Side-chain substitutions in a minibinder against YbeY

The target was the bacterial endoribonuclease YbeY, an enzyme involved in ribosomal RNA maturation. The site comprised several beta strands, an adjoining helix and nearby loops, one of them long and rich in acidic and hydrophobic residues.

Target sequence: MINIILLNEMQLKNIPSQKKFQLWITTTIENIFAKIPEQFSEVCISIIDKETSAELNASYRKKSGPTNVLSFTYDSMPGIEETSLGDLAICAEIVETEAKIQNKKLESHWAHLTVHGFLHLLGYDHIIENDAAMMESLEIEILKKLGIENPYV

The 65-residue starting binder met this site with two helices: MSEFERKAELNYRIWKVFERQLDEARRSPLANSPAGKARIDFLERQVAKYRFLYKQYAKRAAKEQ

Modelled complex:
Amino acid sequence: MINIILLNEMQLKNIPSQKKFQLWITTTIENIFAKIPEQFSEVCISIIDKETSAELNASYRKKSGPTNVLSFTYDSMPGIEETSLGDLAICAEIVETEAKIQNKKLESHWAHLTVHGFLHLLGYDHIIENDAAMMESLEIEILKKLGIENPYV
Amino acid sequence: MSEFERKAELNYRIWKVFERQLDEARRSPLANSPAGKARIDFLERQVAKYRFLYKQYAKRAAKEQ
């Protein structure tokens, strides 16, 4: 069981509830091939503003400007037992802007990006070797089980 | 110690480990070699990651005091 830690320390508005994030992550876990190691019991989702997103994108990804979601895995460190699978940093303003531009329901776009970011935390971009279409197909299947339309049409 | 205080302390320690390694890598005679630049780039990414994580957990821990 992977529990969601939702951090919205800047009190940004119009974000999904912890229960919604929990549903999306649980559904993803139920529909993937990989078994999550038993030591991991949680994932953290941090809701951030554009300034913070841009700072992280520059320093962590070496890219300019804010982005919709960043995934941070924990590195193995000797003598440290880590129970967190990793962290997602999601920029609420970019999610809203993208949903509007792409003519998508806001909650559907949140769900898609959360599933997408979580699959990256699990290393699915490495398991599904160089085939973006394969990862997209998995995302579509998971979102369909959530009652959410294909985000790639 | 609360769970968020513990998480903050953990990430702070990791952040400082990578900060020290980054400082050492920048002072190395090989810092400008391709391998040295790659190591510095990697360490900069780790410093940014763990500093951010520390700050998130520390803010939550402070609110729960």
């Amino acid at each position: 069981m992977i529990n969601i830690i939702l951090l919205n320390e800047m009190q940004l508005k119009n974000i999904p509830s912890q229960k919604k994030f929990q549903l999306w992550i649980t559904t993803t876990i139920e529909n993937i091939f990989a078994k999550i190691p038993e030591q991991f019991s949680e994932v953290c989702i941090s809701i951030i503003d554009k300034e913070t997103s841009a700072e992280l994108n520059a320093s962590y990804r070496k890219k300019s400007g804010p982005t919709n979601v960043l995934s941070f895995t924990y590195d193995s460190m000797p003598g440290i037992e880590e129970t967190s699978l990793g962290d997602l940093a999601i920029c609420a303003e970019i999610v809203e802007t993208e949903a509007k531009i792409q003519n998508k329901k806001l909650e559907s776009h949140w769900a898609h990006l959360t599933v997408h970011g979580f699959l990256h935390l699990l290393g699915y971009d490495h398991i599904i070797e160089n085939d973006a279409a394969m990862m997209e197909s998995l995302e579509i299947e998971i979102l369909k089980k959530l009652g959410i339309e294909n985000p790639y049409v | 110690m609360s769970e968020f205080e513990r998480k903050a302390e953990l990430n702070y320690r990791i952040w400082k480990v990578f900060e020290r390694q980054l400082d050492e890598a920048r002072r190395s005679p090989l810092a400008n070699s391709p391998a040295g630049k790659a190591r510095i780039d990697f360490l900069e990414r780790q410093v940014a990651k763990y500093r951010f994580l520390y700050k998130q957990y520390a803010k939550r821990a402070a609110k729960e005091q």

All structures and binding changes were computed rather than measured, and reflect how a structure prediction model rated each variant's interface. Each step altered the parent, meaning the best design up to that point. Substituted residues belong to the binder, and their contact partners to the target.

Step 1 combined F52G and R60Y in the second helix. Phe52 had filled a pocket formed by target Ser46, Ile48, Thr52, Leu56, Phe72 and Ala89, while Arg60 had touched Leu7, hydrogen-bonded to the Leu6 backbone and paired with Glu9. Predicted affinity was lower, and the variant could not be placed reliably. An emptied pocket or a lost salt bridge could each have contributed.

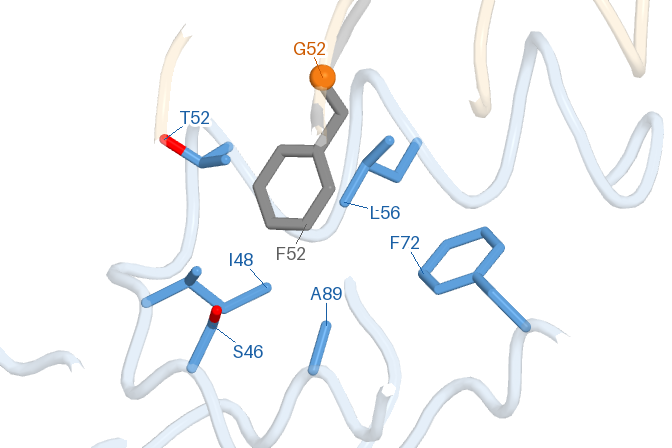
F52G laid onto the parent's pose, with the old side chain gray, the new residue orange, and target residues including Ile48, Leu56 and Phe72 blue. Throughout, dashed lines are the polar contacts of just the one model drawn; the discussion ignores those that don't recur across predictions.

Step 2 made E3L in the first helix, where Glu3 had sat close to the like-charged target Glu42. Predicted affinity was higher, and the variant became the parent. Leu3 only grazed Ile5, and binder Lys7 now lay against Glu42, so the benefit probably came more from relieving repulsion than from burying the leucine.

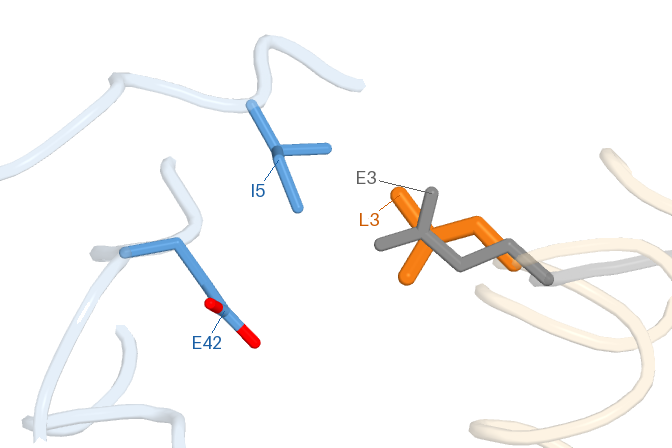
E3L beside target Ile5 and Glu42.

Step 3 paired K7H with L10V. Lys7 had rested on target Ile5 and formed a salt bridge with Glu42, and Leu10 had touched Ile80. With predicted affinity essentially unchanged, the parent was kept. His7 hydrogen-bonded to Glu42 and touched Ser84, Val10 still reached Ile80, and binder Leu3 and Phe4 gained packing, which may have offset the lost salt bridge.

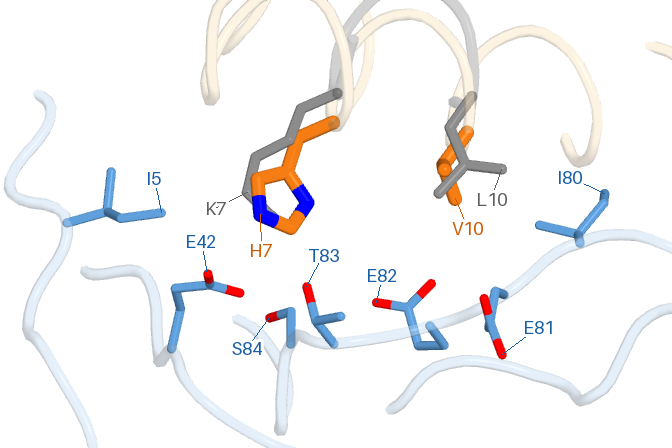
K7H and L10V with target Ile5, Glu42, Ile80 and Ser84.

In step 4, E44Q replaced a salt-bridge partner of target Lys62, and Y57Q replaced a tyrosine that lay on Leu7 and Cys44 and hydrogen-bonded to Asp87. The variant had much lower predicted affinity and no dependable binding geometry. Glutamine supplies neither a charge nor a ring, so both positions may have suffered.

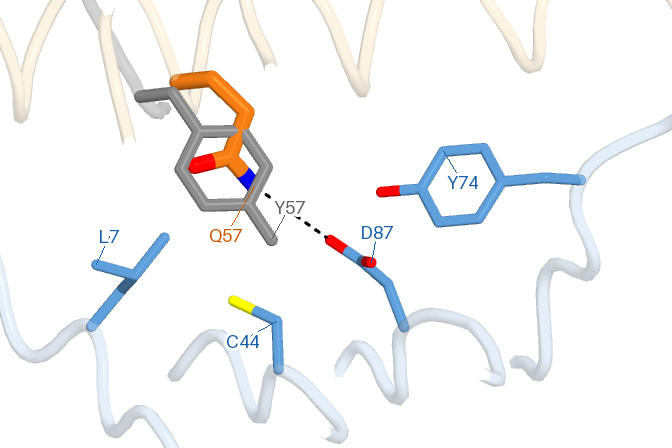
Y57Q with target Leu7, Cys44, Tyr74 and Asp87.

Step 5 introduced L53E, where the leucine had nestled against target Tyr74 and Asp87. Predicted affinity fell sharply, and the modelled complex was uncertain. A carboxylate here would probably be partly buried next to Asp87, exchanging hydrophobic contact for repulsion.

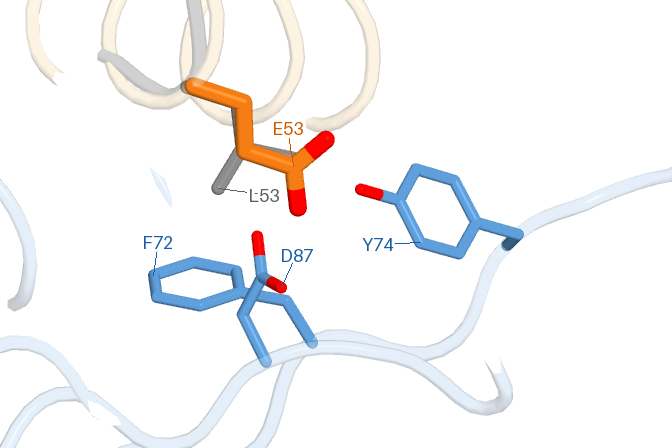
L53E with target Phe72, Tyr74 and Asp87.

Step 6, A48L, enlarged an alanine that sat against Ser59 on the target helix. This gave far lower predicted affinity, without a reliable pose. The chains likely approached too closely here to accommodate leucine.

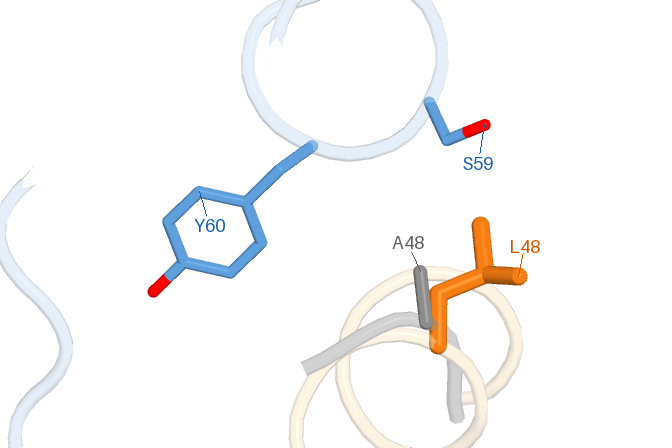
A48L beside target Ser59 and Tyr60.

Step 7 combined Y50I and F52V. Tyr50 had leaned on target Tyr74 and hydrogen-bonded to the backbone and side chain of Asp75, while Phe52 had occupied the pocket around Leu56 and Phe72. Predicted affinity was much lower, and no placement was convincing. The shorter, branched residues presumably could not match the rings' reach, though their separate effects were unresolved.

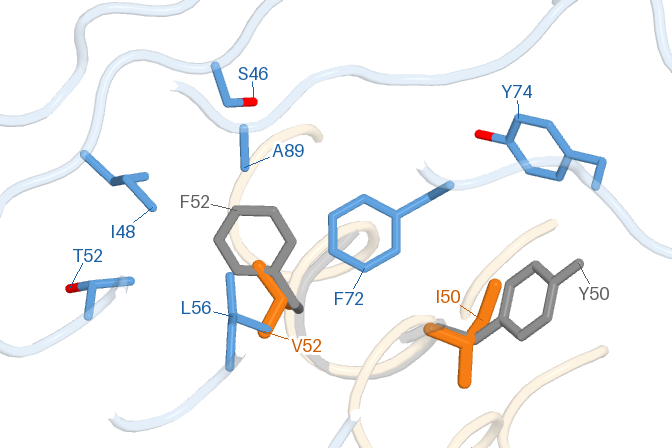
Y50I and F52V laid onto the parent's pose, with target Ile48, Leu56, Phe72 and Tyr74.

In step 8, F52Y added a hydroxyl to the ring in that same pocket, and Y57V shortened the residue facing target Leu7, Cys44 and Asp87. A large drop in predicted affinity followed, leaving the contacts undefined. The hydroxyl may have fitted poorly in the mostly nonpolar pocket, or valine's inability to bond with Asp87 may have mattered more.

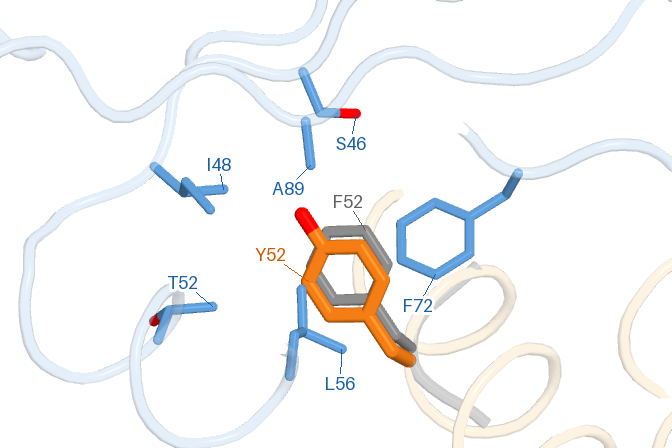
F52Y among target Ile48, Thr52, Leu56, Phe72 and Ala89.

Step 9 made Y50R alone, replacing the tyrosine that engaged target Tyr74 and Asp75. Predicted affinity was far lower, and the binder had no well-defined position. A positive charge near Asp75 apparently could not replace the ring's packing and the geometry of its hydrogen bonds.

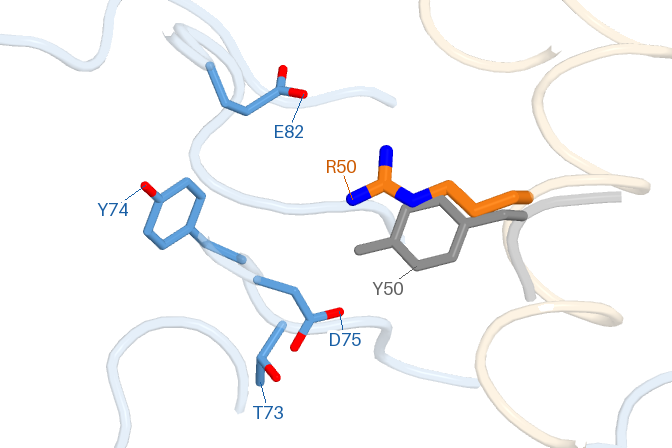
Y50R with target Thr73, Tyr74, Asp75 and Glu82.

Step 10 introduced K49Y. Lys49 had run along target Tyr60 and Phe72, hydrogen-bonded to the Thr73 backbone and formed a salt bridge with Asp75. The substitution greatly lowered predicted affinity and left the pose in doubt. Lysine probably suited this spot by combining a slender hydrocarbon stem with a charged tip, which a rigid, neutral ring cannot imitate.

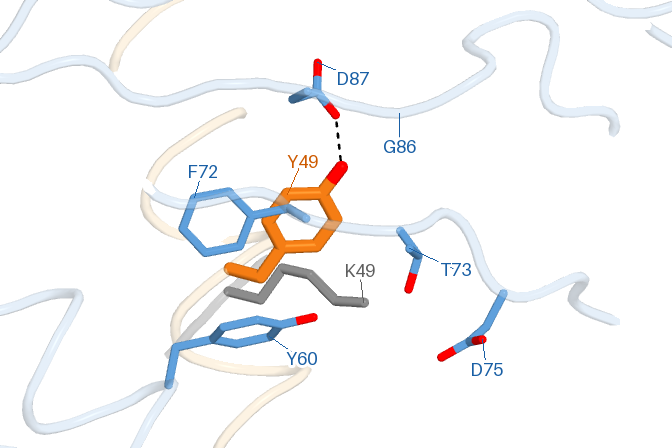
K49Y with target Tyr60, Phe72, Thr73 and Asp75.

Step 11 paired Y57W, at the contact with target Leu7, Cys44 and Asp87, with R60D, at the contact with Leu6, Leu7 and Glu9. Predicted affinity was much lower, and no trustworthy complex emerged. Aspartate would be expected to repel Glu9, and tryptophan may have been too bulky, but neither effect was isolated.

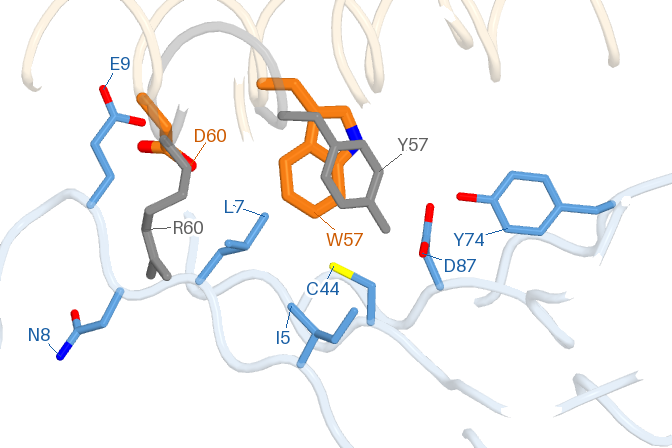
Y57W and R60D with target Leu7, Glu9, Cys44 and Asp87.

In step 12, L53N put a neutral polar residue in place of the leucine against target Tyr74 and Asp87. Predicted affinity dropped steeply, and the binding mode was unresolved. Taken with L53E, this suggested that the position needed hydrophobic packing and that avoiding a negative charge was not enough.

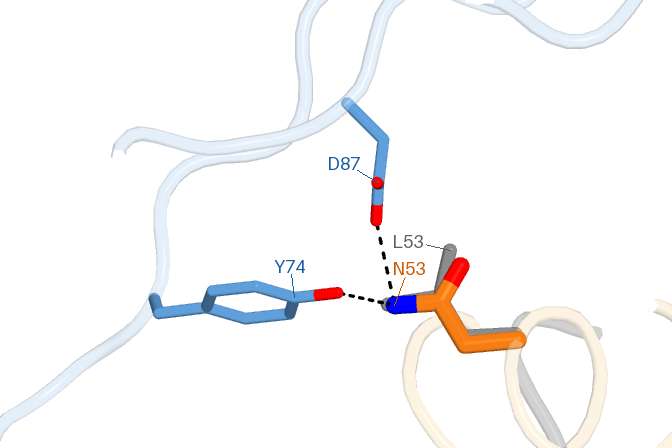
L53N beside target Tyr74 and Asp87.

Step 13, E44G, removed the side chain paired with target Lys62. The variant's predicted affinity was lower. Gly44 made no consistent contact, and although binder Asp41 took up a salt bridge with Lys62, binder Arg45 lost its hydrogen bond to the Tyr60 backbone. Glycine may also have loosened the helix.

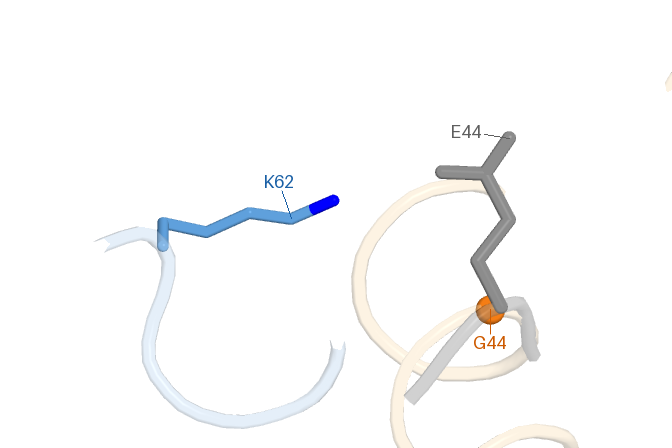
E44G beside target Lys62.

Step 14 made I14Y, where the isoleucine had touched Met77 and Ile80 in the target's long loop. Predicted affinity rose, and this variant became the parent. Tyr14 kept those contacts, reached Tyr74 and Asp75, and hydrogen-bonded to the Asp75 backbone. Binder Arg13 gained contact with Ile80, while binder Phe18 left Met77. Fuller engagement of the loop was the likely benefit.

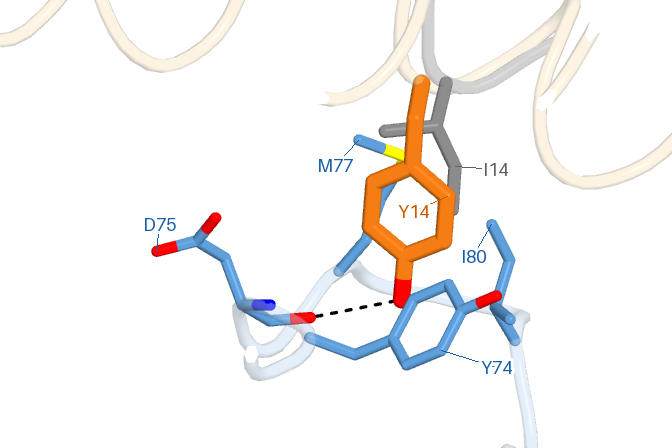
I14Y with target Tyr74, Asp75, Met77 and Ile80.

Step 15 combined L10D and Q46K. Leu10 had rested on target Ile80, and Gln46 had only brushed Asp75. Predicted affinity stayed about level, so neither was retained. Lys46 formed a salt bridge with Asp75, but Asp10, still against Ile80, lay near the like-charged Glu82, and binder Asn11 lost its contacts with Tyr74. These effects may have cancelled.

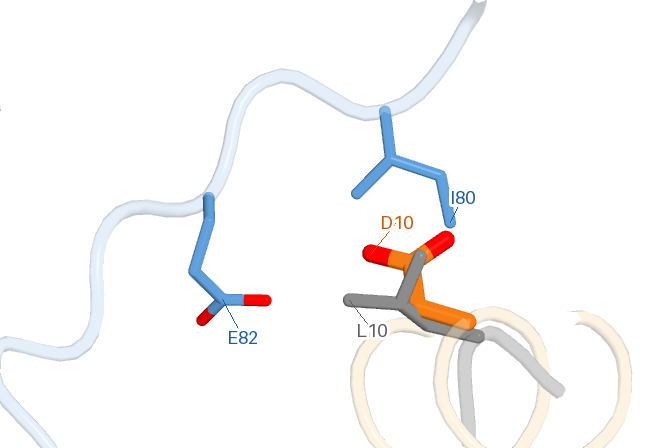
L10D beside target Ile80 and Glu82.

Step 16 introduced F4I and V17T, where Phe4 had covered target Ile5 and Leu7 and Val17 had touched Met77. The pair gave higher predicted affinity and was carried forward. Ile4 kept only Ile5, and Thr17 stayed on Met77. Binder Lys7 gained packing with Ile5, while binder Gln56 lost a hydrogen bond to Ser46. These contacts did not explain the improvement.

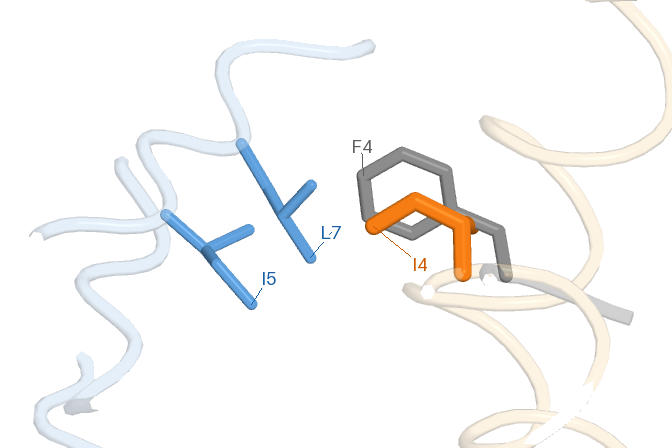
F4I beside target Ile5 and Leu7.

In step 17, Y14R replaced the tyrosine on the target's long loop, and Y57K replaced the one against Leu7, Cys44 and Asp87. Predicted affinity was higher, and both substitutions entered the parent. Arg14 kept the Asp75 backbone hydrogen bond and the packing on Tyr74, Met77 and Ile80, and added a salt bridge with Glu82. Lys57 touched Cys44 and paired with Asp87. Binder Lys7 and Arg13 gained hydrogen bonds to the loop, while binder Ile4 left Ile5 and binder Asn11 lost its bond to Tyr74. Charge complementarity probably helped, though neither substitution could be credited alone.

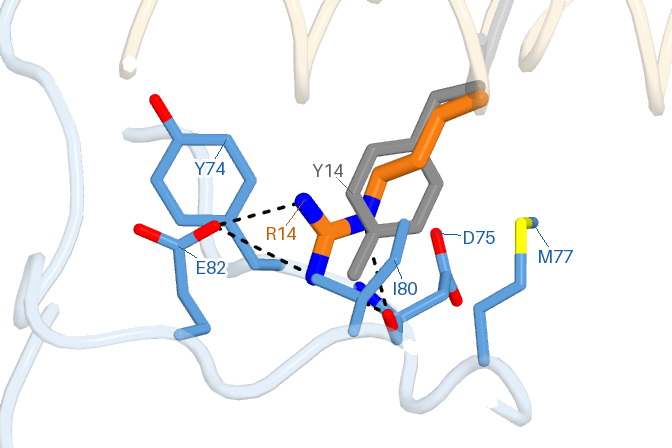
Y14R with target Tyr74, Asp75, Met77, Ile80 and Glu82.

Step 18 paired K7E with F52D. Lys7 had touched target Ile5, bridged Glu42 and Glu82 and hydrogen-bonded to Thr83, and Phe52 had remained in its pocket. Predicted affinity was far lower, with no credible pose. Reversing a charge beside acidic residues and burying a carboxylate were both plausible causes.

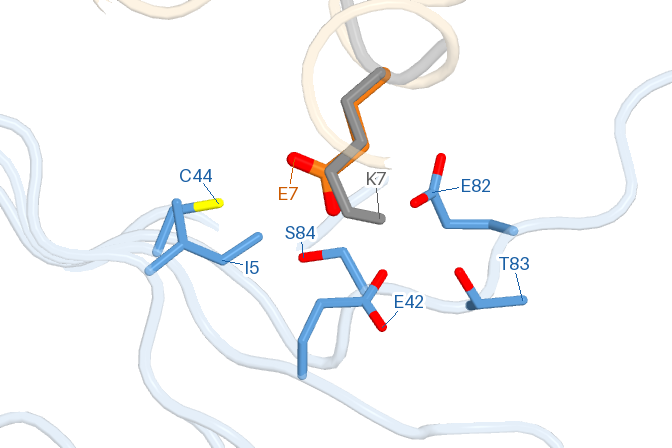
K7E laid onto the parent's pose, with target Ile5, Glu42, Glu82 and Thr83.

The best design was the step 17 variant, whose predicted affinity was far higher than the starting binder's and whose interface was modelled with confidence. It differed from the start by E3L, F4I, I14R, V17T and Y57K.

Final sequence: MSLIERKAELNYRRWKTFERQLDEARRSPLANSPAGKARIDFLERQVAKYRFLYKQKAKRAAKEQ

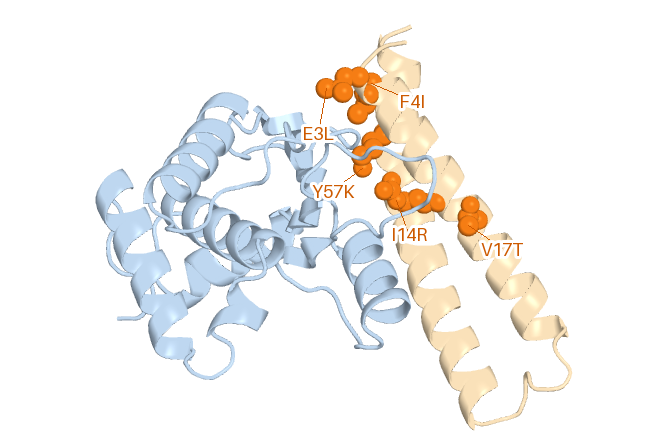
The final complex, with the target pale blue, the binder pale orange and the side chains that differ from the start as orange spheres.

Overall, the predictions favored an interface built around the binder's second helix. Single substitutions supported a small Ala48 against the target helix, Lys49 reaching target Asp75, an aromatic, hydrogen-bonding Tyr50 and a hydrophobic Leu53. Phe52 in the nonpolar pocket and Arg60 beside target Glu9 also appeared important, although both were changed only alongside another residue. Binder position 57 did best with tyrosine or lysine, each able to bond with target Asp87.

On the first helix, the predictions favored a long side chain at position 14 that both packed on the loop and hydrogen-bonded to its backbone, a partner for target Glu42 at position 7, and a neutral residue at position 3, while position 10 seemed more tolerant. They generally disfavored acidic residues facing the target's carboxylates, along with bulk at binder position 48, polar residues at 53, glycine at 44 and loss of the rings at 50 and 52.